# Fitting a nanobody to a cyanobacterial TfoX/Sxy protein

The target was a TfoX/Sxy family protein from Cyanobacteriota, or possibly one domain of it, and the binder was a 112-residue nanobody (VHH).

Target sequence: MDPEKVRFRDEMVRCLNQVAPVTARGMFGGYGLYCEGVMFALIAYNTLYFKVDDGNRQDYIDAGMGPFVYEGKGKPIQMSYYQLPETVLNEVPLLAEWVEKSHAAGRRAKQGKKGKRQKAKGRKQIQD

Starting binder: EVQLVESGGGLVQAGGSLRLSCVASGIDVSKAALAWYRQPPGNERDWVATITRRFRFSADSVKGRFTVSRDNAKNTLYLQMNSLEPEDTATYYCWDVKHDIWGQGTLVTVSS

This is the structural model for those sequences.
């Protein structure tokens, strides 16, 4: 248990709950952040990262932000989560917009995994 | 191309109510992220309330007293302000988050 990590987690969850019902779950070296059962963000090394796909990646590139990268066996592994700009974190309406986009990216990722099953109108099993 | 026009401000006694309107053009209010801000005399703009496709939320200082809503048929954003206090005196602005467009503002004065 690292008190600084716990304080950072609590502060980020409090900020995010201004715009959406957000909970944290522990994961390797950090926390996953969930809204309505969809993981849309993570915390690693006291830094907040949001889920990104083709639908929102340009926002992060334009803001000069890059992906979360962790070092596996001496080789970097890039994840589909990008650092959130502090300007967005500090402006509630912007934060709300970017949370919605990352939540949508998380929903698309879940639907992509479900897409290996045949999709039927009104009849599908949601993994989560 | 996006335009936002606020109205409904005025002078009101403490404890009273006002409803502000923000009429939008160039965007679809039903799908937009829109916010109310206010600028008290001599101070910076402060966030008041936001509406998105899925959620509505407001600053702690106005929670329970102010309600943001919209009328999709009129493409209009509203701020219902109840239990007004002198500290609520400000120019109120609406803001289109995506396009970074502000209205010109409407003045609310709350007398004690």
């Amino acid at each position: 248990m690292d008190p600084e990590k716990v304080r950072f987690r609590d502060e980020m969850v409090r900020c995010l709950n201004q715009v959406a019902p957000v909970t944290a779950r522990g994961m390797f070296g950090g926390y996953g952040l969930y809204c309505e059962g969809v993981m849309f963000a993570l915390i690693a090394y006291n830094t907040l990262y949001f889920k990104v796909d083709d639908g929102n990646r340009q926002d992060y590139i334009d803001a000069g932000m890059g992906p979360f990268v962790y070092e596996g066996k001496g080789k970097p592994i890039q994840m589909s989560y990008y650092q959130l700009p502090e300007t967005v974190l500090n402006e509630v309406p912007l934060l709300a917009e970017w949370v919605e986009k990352s939540h949508a990216a998380g929903r698309r990722a879940k639907q992509g995994k479900k897409g290996k099953r045949q999709k039927a109108k009104g009849r599908k099993q949601i993994q989560d | 191309e996006v335009q936002l026009v606020e109205s409904g401000g005025g002078l009101v006694q403490a404890g009273g109510s006002l409803r502000l309107s923000c009429v939008a053009s160039g965007i679809d209010v039903s799908k937009a992220a829109l916010a109310w801000y206010r600028q008290p005399p001599g101070n910076e703009r402060d966030w008041v309330a936001t509406i998105t496709r899925r959620f509505r939320f407001s600053a702690d200082s106005v929670k329970g007293r102010f309600t943001v809503s919209r009328d999709n048929a009129k493409n209009t954003l509203y701020l219902q302000m109840n239990s007004l206090e002198p500290e609520d005196t400000a120019t109120y602005y609406c803001w289109d988050v995506k396009h970074d467009i502000w209205g010109q503002g409407t003045l609310v004065t709350v007398s004690s």

The site included the target's helical N17 to V19, the loop residues A20 and P21, C35 and E36 where a strand meets a loop, and a helical face running from V92 to R107. Numbering is sequential along each chain and follows no antibody scheme.

All structures and binding outcomes here are computed predictions, with no measurements behind them. Each candidate carried substitutions in the binder and was compared with the parent sequence, the best design up to that point.

## Candidate 1

R to Y at position 54 replaced a CDR2 arginine that formed a salt bridge with the target's E36, hydrogen-bonded to H103 and lay near the like-charged R107. The model estimated that this diminished binding. No reliable pose emerged, but the salt bridge may have mattered in this setting.

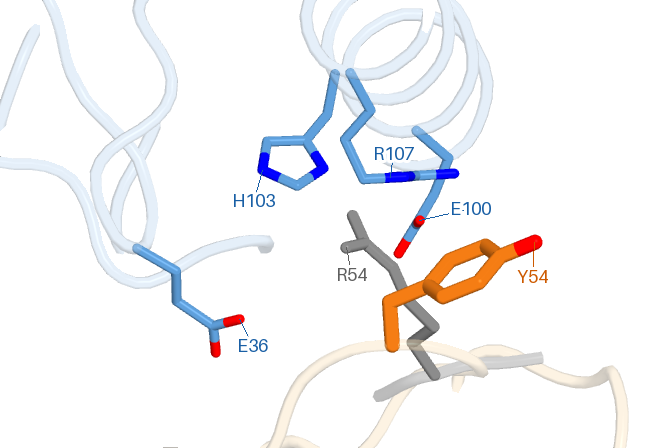
R to Y at position 54 beside the target's E36, E100, H103 and R107, with the old side chain gray, the new one orange and target residues blue. Each close-up shows one of several predicted models, with close polar atoms joined by dashes; the text counts only contacts that most of the models share.

## Candidate 2

T to I at position 52 removed a CDR2 hydroxyl that hydrogen-bonded to the target's E100. This variant was predicted to bind far less tightly than the parent and could not be placed with confidence. Isoleucine's inability to form side-chain hydrogen bonds was a plausible cause.

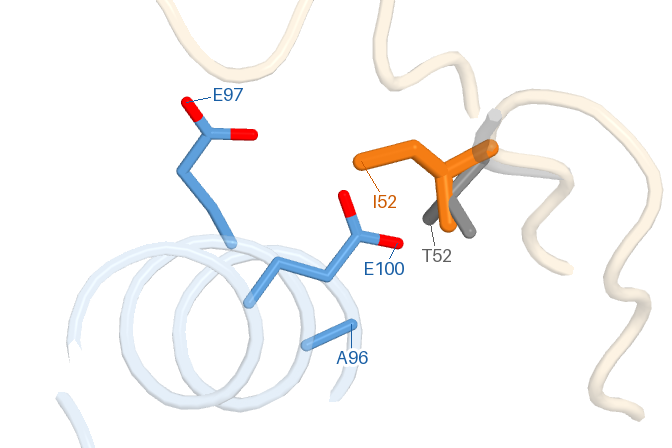
T to I at position 52, overlaid on the parent's pose by the target's A96, E97 and E100.

## Candidate 3

Three substitutions came together: A to L at position 35, T to M at position 50 and R to S at position 54. The first two sites rested on the target's P93, and the third engaged E36 and H103. They appeared to leave predicted affinity much lower, with the pose uncertain. Crowding at P93 and the lost salt bridge were both possible explanations.

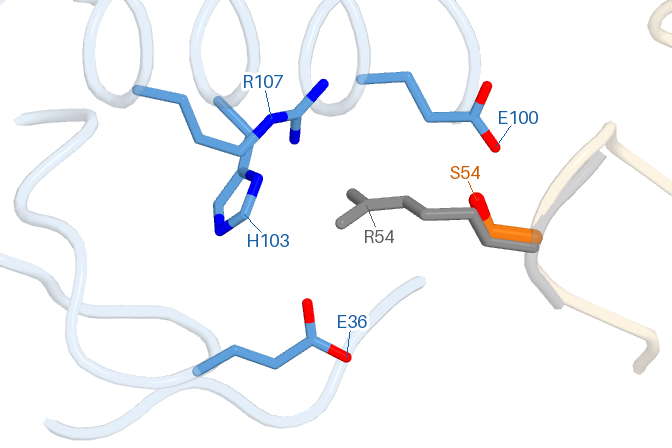
R to S at position 54, overlaid on the parent's pose by the target's E36, H103 and R107.

## Candidate 4

T to S at position 52 trimmed a methyl group from the threonine touching the target's E100. The computed verdict was greatly weakened binding, with no dependable pose. A hydroxyl alone was evidently insufficient, so side-chain shape probably counted too.

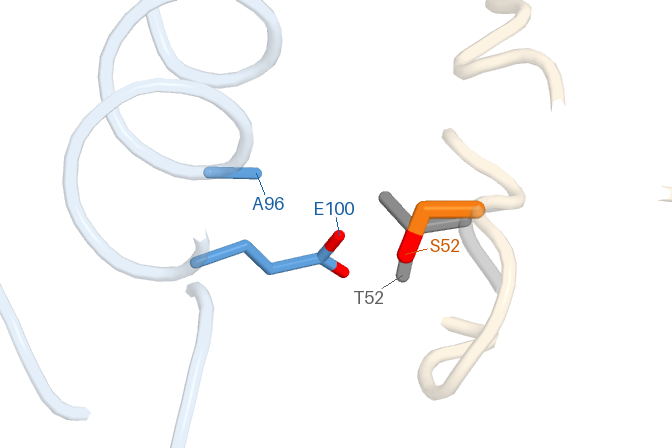
T to S at position 52, overlaid on the parent's pose by the target's A96 and E100.

## Candidate 5

A to R at position 33 accompanied F to L at position 57. The CDR1 alanine had grazed the target's E97, while the phenylalanine covered Q18, V19, V92 and A96. The model estimated that the pair reduced binding. In a shifted pose, R33 hydrogen-bonded to the backbone of the target's V19, and L57 lay against V19, A20 and P21. The binder's A35 and Y37 lost hold of the target's P93, which may have offset those gains.

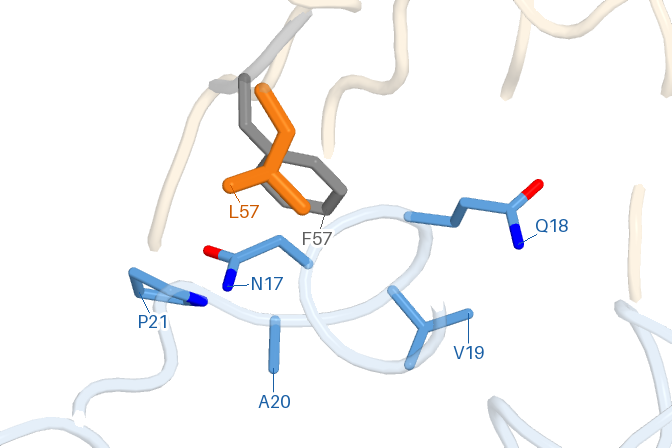
F to L at position 57 by the target's N17 to P21, with the parent overlaid on the new pose.

## Candidate 6

A to T at position 33 was paired with F to R at position 55. The alanine had scarcely reached the target's E97, and the phenylalanine lay on A20 and P21. This variant was predicted to bind more tightly and became the parent sequence. T33 hydrogen-bonded to the target's E97, while R55 kept the A20 and P21 packing and added a salt bridge to E36. Both plausibly helped by supplying partners for acidic side chains.

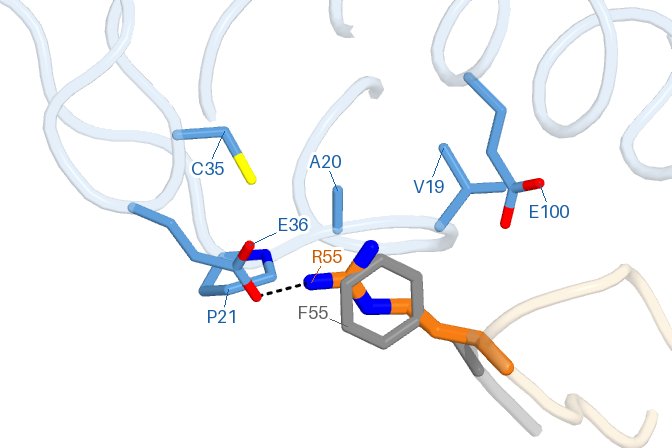
F to R at position 55 beside the target's A20, P21, E36 and E100.

## Candidate 7

The substitutions were R to Y at position 54, F to S at position 57 and W to Y at position 95. The arginine had engaged the target's E36, E100 and H103, the phenylalanine Q18 and V19, and the CDR3 tryptophan P93 and L94. Predicted affinity came out higher, and all three were carried forward.

Y54 packed against the target's A20, P21, C35 and E36, hydrogen-bonding to the last, while Y95 made no lasting contact. The binder's T52, R55 and S57 bonded to the target backbone at V19, N17 and Q18 respectively, and its R53 paired with E100. Since tyrosine alone had fared worse in candidate 1, its value seemed to depend on its neighbors.

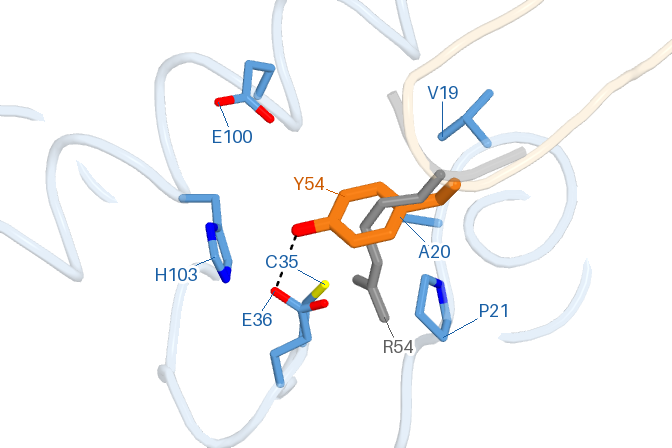
R to Y at position 54 by the target's A20, P21, C35 and E36, with the parent overlaid on the new pose.

## Candidate 8

This candidate combined T to I at position 33, A to I at position 35 and Y to F at position 54. The threonine now only skimmed the target, the alanine touched P93, and the tyrosine hydrogen-bonded to E36. Binding was computed to be much weaker. F54 kept the packing without the hydrogen bond, I33 met the target's E100, and I35 hardly reached P93. The binder's Y37 and T50 also left that proline, so the cost was probably spread across the interface.

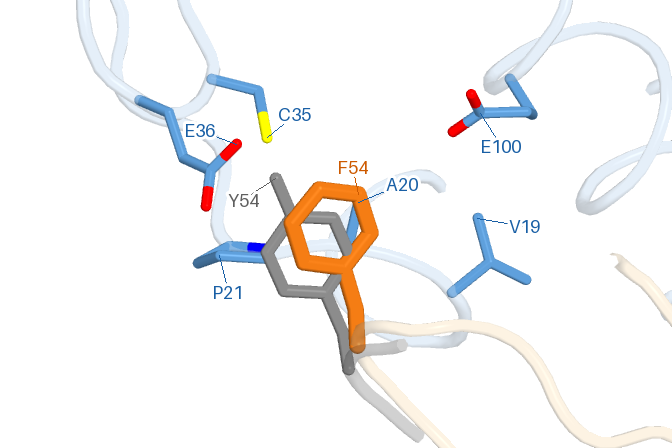
Y to F at position 54 by the target's P21, C35 and E36, with the parent overlaid on the new pose.

## Candidate 9

T to D at position 50 and R to M at position 55 altered a contact with the target's P93 and an arginine that bonded to N17 and lay along Q18 to P21. The model estimated a steep fall in binding and gave no trustworthy pose. Placing a charge against proline could have hurt, as could losing arginine's hydrogen bonds.

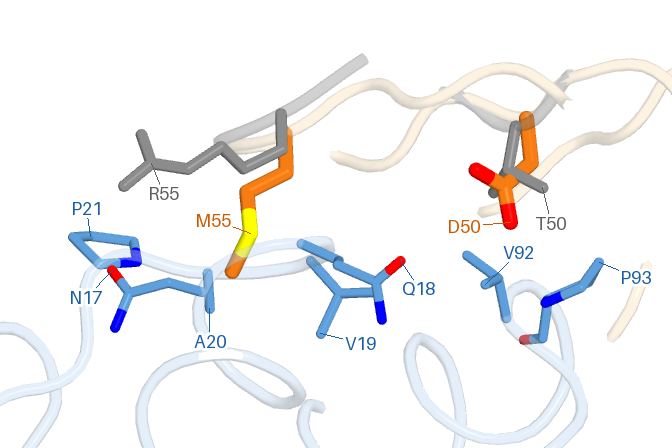
R to M at position 55 and T to D at position 50, overlaid on the parent's pose by the target's N17 to P21 and P93.

## Candidate 10

R to Y at position 53, R to H at position 55 and K to Q at position 98 replaced residues that met the target's E100, N17 to P21, and E97 respectively. The variant was expected to bind far less tightly, and its placement was unresolved. Removing three positive charges near a glutamate-rich surface may have been responsible.

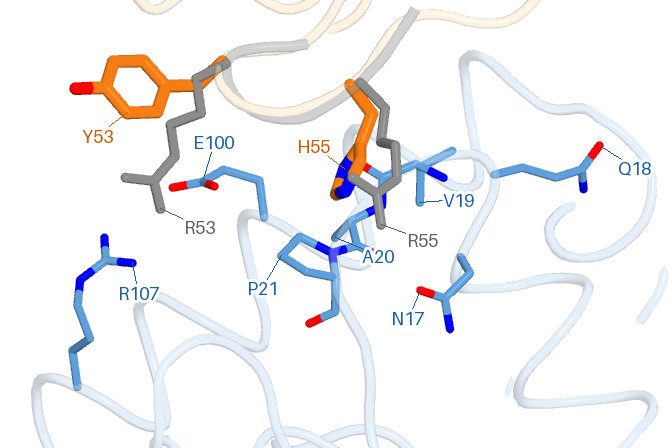
R to H at position 55 and R to Y at position 53, overlaid on the parent's pose by the target's N17 to P21 and E100.

## Candidate 11

T to N at position 52 changed a residue that now hydrogen-bonded to the backbone of the target's V19. It appeared to raise predicted affinity, and this became the parent sequence. N52 bonded to the backbone at both V19 and A96, while the binder's T33 regained its bond to the target's E97. Asparagine's longer amide side chain probably bridged two target segments more readily than threonine, serine or isoleucine could.

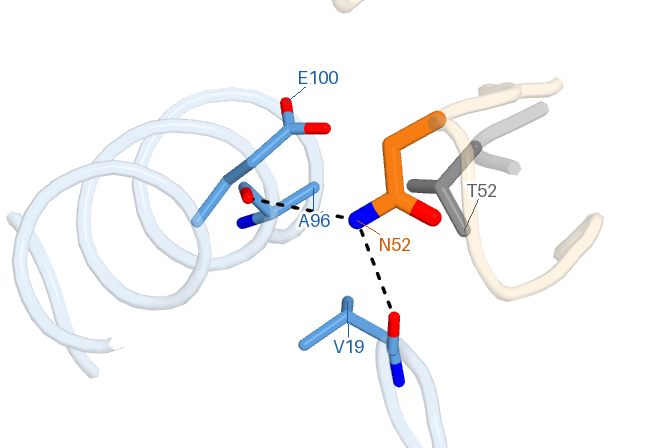
T to N at position 52 beside the target's V19, A96 and E100.

## Candidate 12

R to W at position 55 came with R to Y at position 56. The first arginine had bonded to the backbone of the target's N17, and the second only brushed Q18. The computed result was sharply weakened binding. W55 spread over the target's A20, P21, C35, V99, E100 and H103 and bonded to E36, while Y56 found no stable partner. The backbone bonds to N17 and V19 disappeared, suggesting that broad packing was a poor exchange for them.

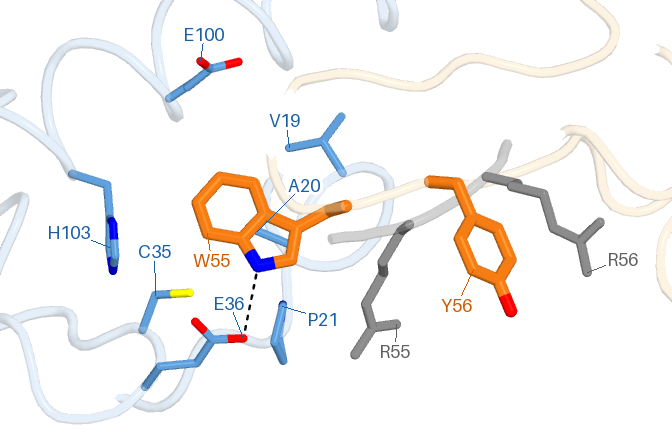
R to W at position 55 and R to Y at position 56 near the target's A20, P21, C35 and H103.

## Candidate 13

The substitutions were T to F at position 33, Y to R at position 54 and R to F at position 55. The threonine had bonded to the target's E97 and E100, the tyrosine to H103, and the arginine to the N17 backbone. The model estimated that binding declined. In a different pose, F33 touched the target's V19 and A96, R54 paired with E36, and F55 lay on P21, C35 and E36. Losing those hydrogen bonds may have let the binder move.

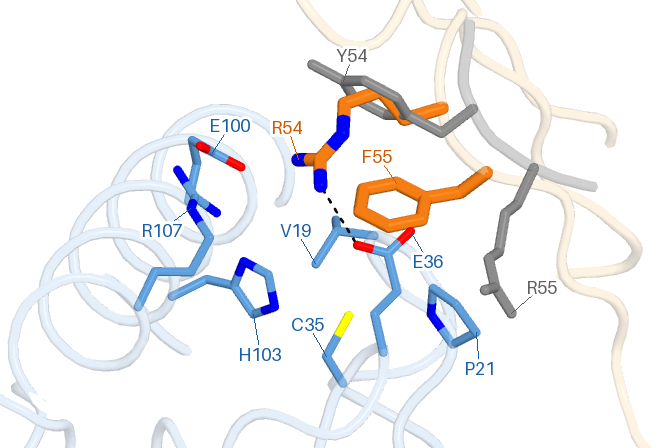
Y to R at position 54 and R to F at position 55 by the target's P21, C35 and E36, with the parent overlaid on the new pose.

## Candidate 14

T to K at position 33, Y to I at position 54 and V to I at position 97 altered all three CDRs. The threonine and valine had lain on the target helix around E97, and the tyrosine between P21 and H103. This variant was predicted to bind much less tightly. Without a credible pose, the loss could not be traced to any one substitution.

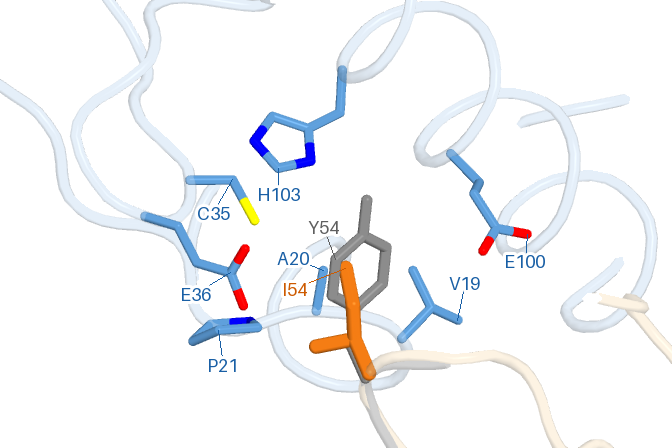
Y to I at position 54, overlaid on the parent's pose by the target's P21, C35, E36 and H103.

## Candidate 15

Y to R at position 54 alone restored the starting residue, replacing a ring that touched the target's A20, P21, C35, E36, E100 and H103. This seemed to leave predicted affinity lower. R54 formed salt bridges with E36 and E100 but sat near the target's positive R107, and the binder's T33 and N52 each lost a hydrogen bond. Arginine had suited the starting design, yet apparently fitted this remodelled loop less well.

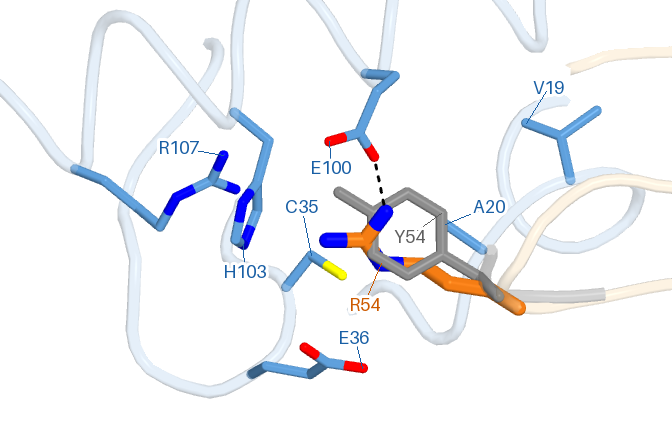
Y to R at position 54 beside the target's E36, E100, H103 and R107.

## Candidate 16

This candidate carried K to F at position 31, T to K at position 50 and R to Y at position 55. The lysine had only approached the target's E100, the threonine touched P93, and the arginine bonded to the N17 backbone. Modelled binding weakened greatly, and no pose was convincing. A long, charged side chain at P93 and the loss of R55 were both plausible causes.

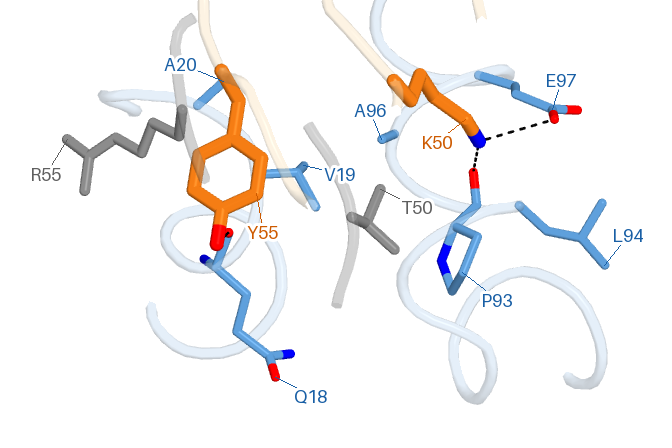
R to Y at position 55 and T to K at position 50 near the target's Q18, V19, A20 and P93.

## Candidate 17

Y to H at position 54 exchanged the ring that hydrogen-bonded to the target's H103 for a smaller one. The model estimated that binding was essentially unchanged, and the parent was kept. H54 preserved most of the packing and bonded to the target's E36 and E100, suggesting that either polar ring could serve.

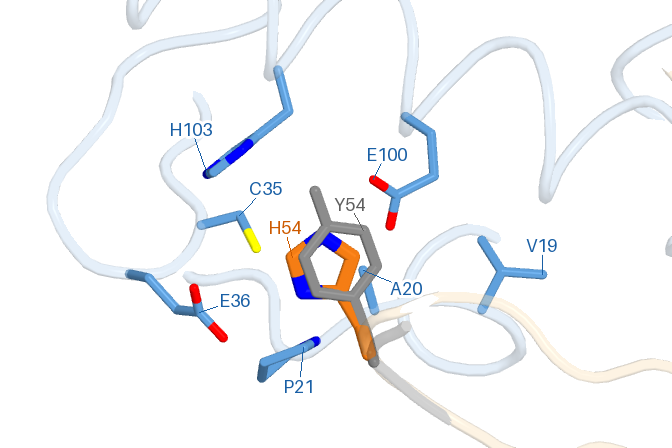
Y to H at position 54 beside the target's P21, E36, E100 and H103.

## Candidate 18

N to T at position 52, R to F at position 55 and S to L at position 57 replaced the residues bonded to the target backbone at V19 and A96, N17, and Q18 respectively. The variant was predicted to bind far less tightly. T52 and L57 made only glancing contact, while F55 lay on the target's Q18, V19 and A20. Removing all these backbone bonds at once probably loosened CDR2.

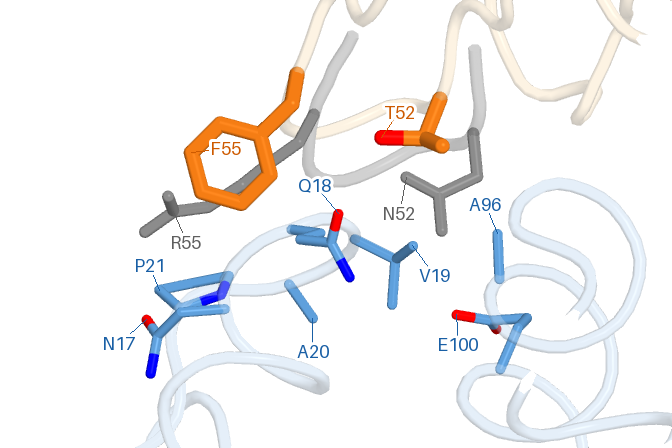
R to F at position 55 and N to T at position 52 near the target's N17 to P21 and A96.

## Candidate 19

The substitutions were A to S at position 32, S to I at position 57 and K to T at position 98. The alanine had no persistent contact, the serine bonded to the backbone of the target's Q18, and the lysine lay against E97. Predicted affinity rose, and all three were kept. I57 packed on the target's V19 and V92, T98 hydrogen-bonded to E97, and S32 remained unengaged. The binder's R55 also gained a bond to the target's A20 backbone. Together these gains may have outweighed A35 and Y37 of the binder leaving the target's P93.

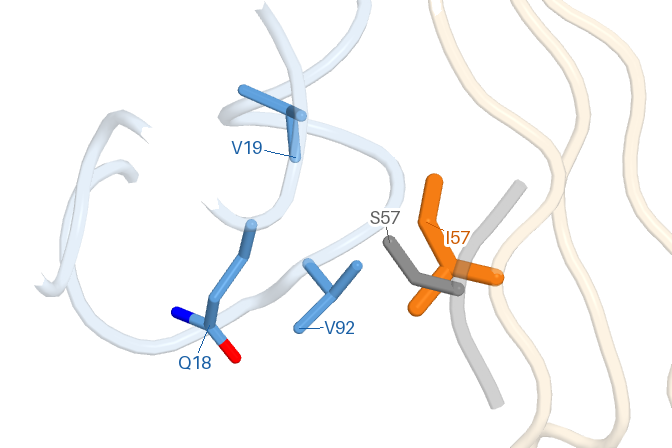
S to I at position 57 beside the target's Q18, V19 and V92.

## What the target favored

Candidate 19 was the best design overall, with a confidently modelled interface and predicted binding far better than at the start.

Final binder: EVQLVESGGGLVQAGGSLRLSCVASGIDVSKSTLAWYRQPPGNERDWVATINRYRRISADSVKGRFTVSRDNAKNTLYLQMNSLEPEDTATYYCYDVTHDIWGQGTLVTVSS

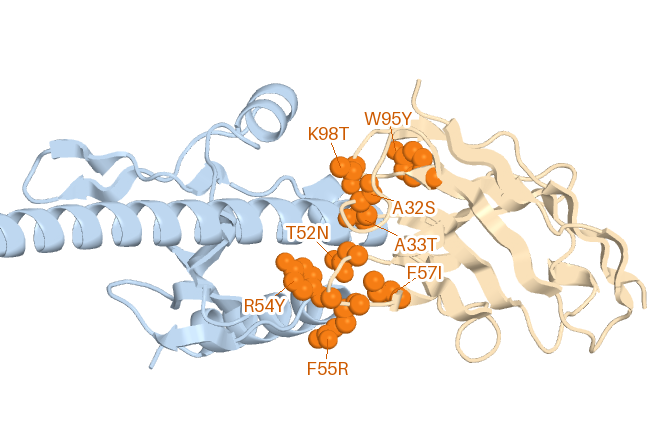
The final complex, with the target pale blue, the binder pale orange and side chains that differ from the start as orange spheres.

The predictions favored an interface centered on CDR2. At position 52 they preferred asparagine, bridging the target backbone at V19 and A96. Position 54 suited a polar ring, tyrosine or histidine, among the target's P21, C35, E36 and H103, although tyrosine helped only once other positions had changed. Arginine at position 55 offered both packing along the target's Q18 to P21 and hydrogen bonds to its backbone, and the binder's R53 rested against the target's E100.

Around this core, the favored design placed threonines at positions 33 and 98 to hydrogen-bond with the target's E97. Its nonpolar W47, I57 and V97 covered the target's V19, V92 and P93. The threonines and I57 arrived alongside other substitutions, so their individual worth remained uncertain.

The predictions argued against isoleucine or serine at position 52, and against returning arginine to position 54 in the remodelled loop. Every candidate that replaced R55, enlarged A35, or put a long or charged side chain at position 50 also fared worse, though always with other substitutions present. Overall, they favored keeping the hydrogen bonds to the target's backbone and glutamates over trading them for bulk.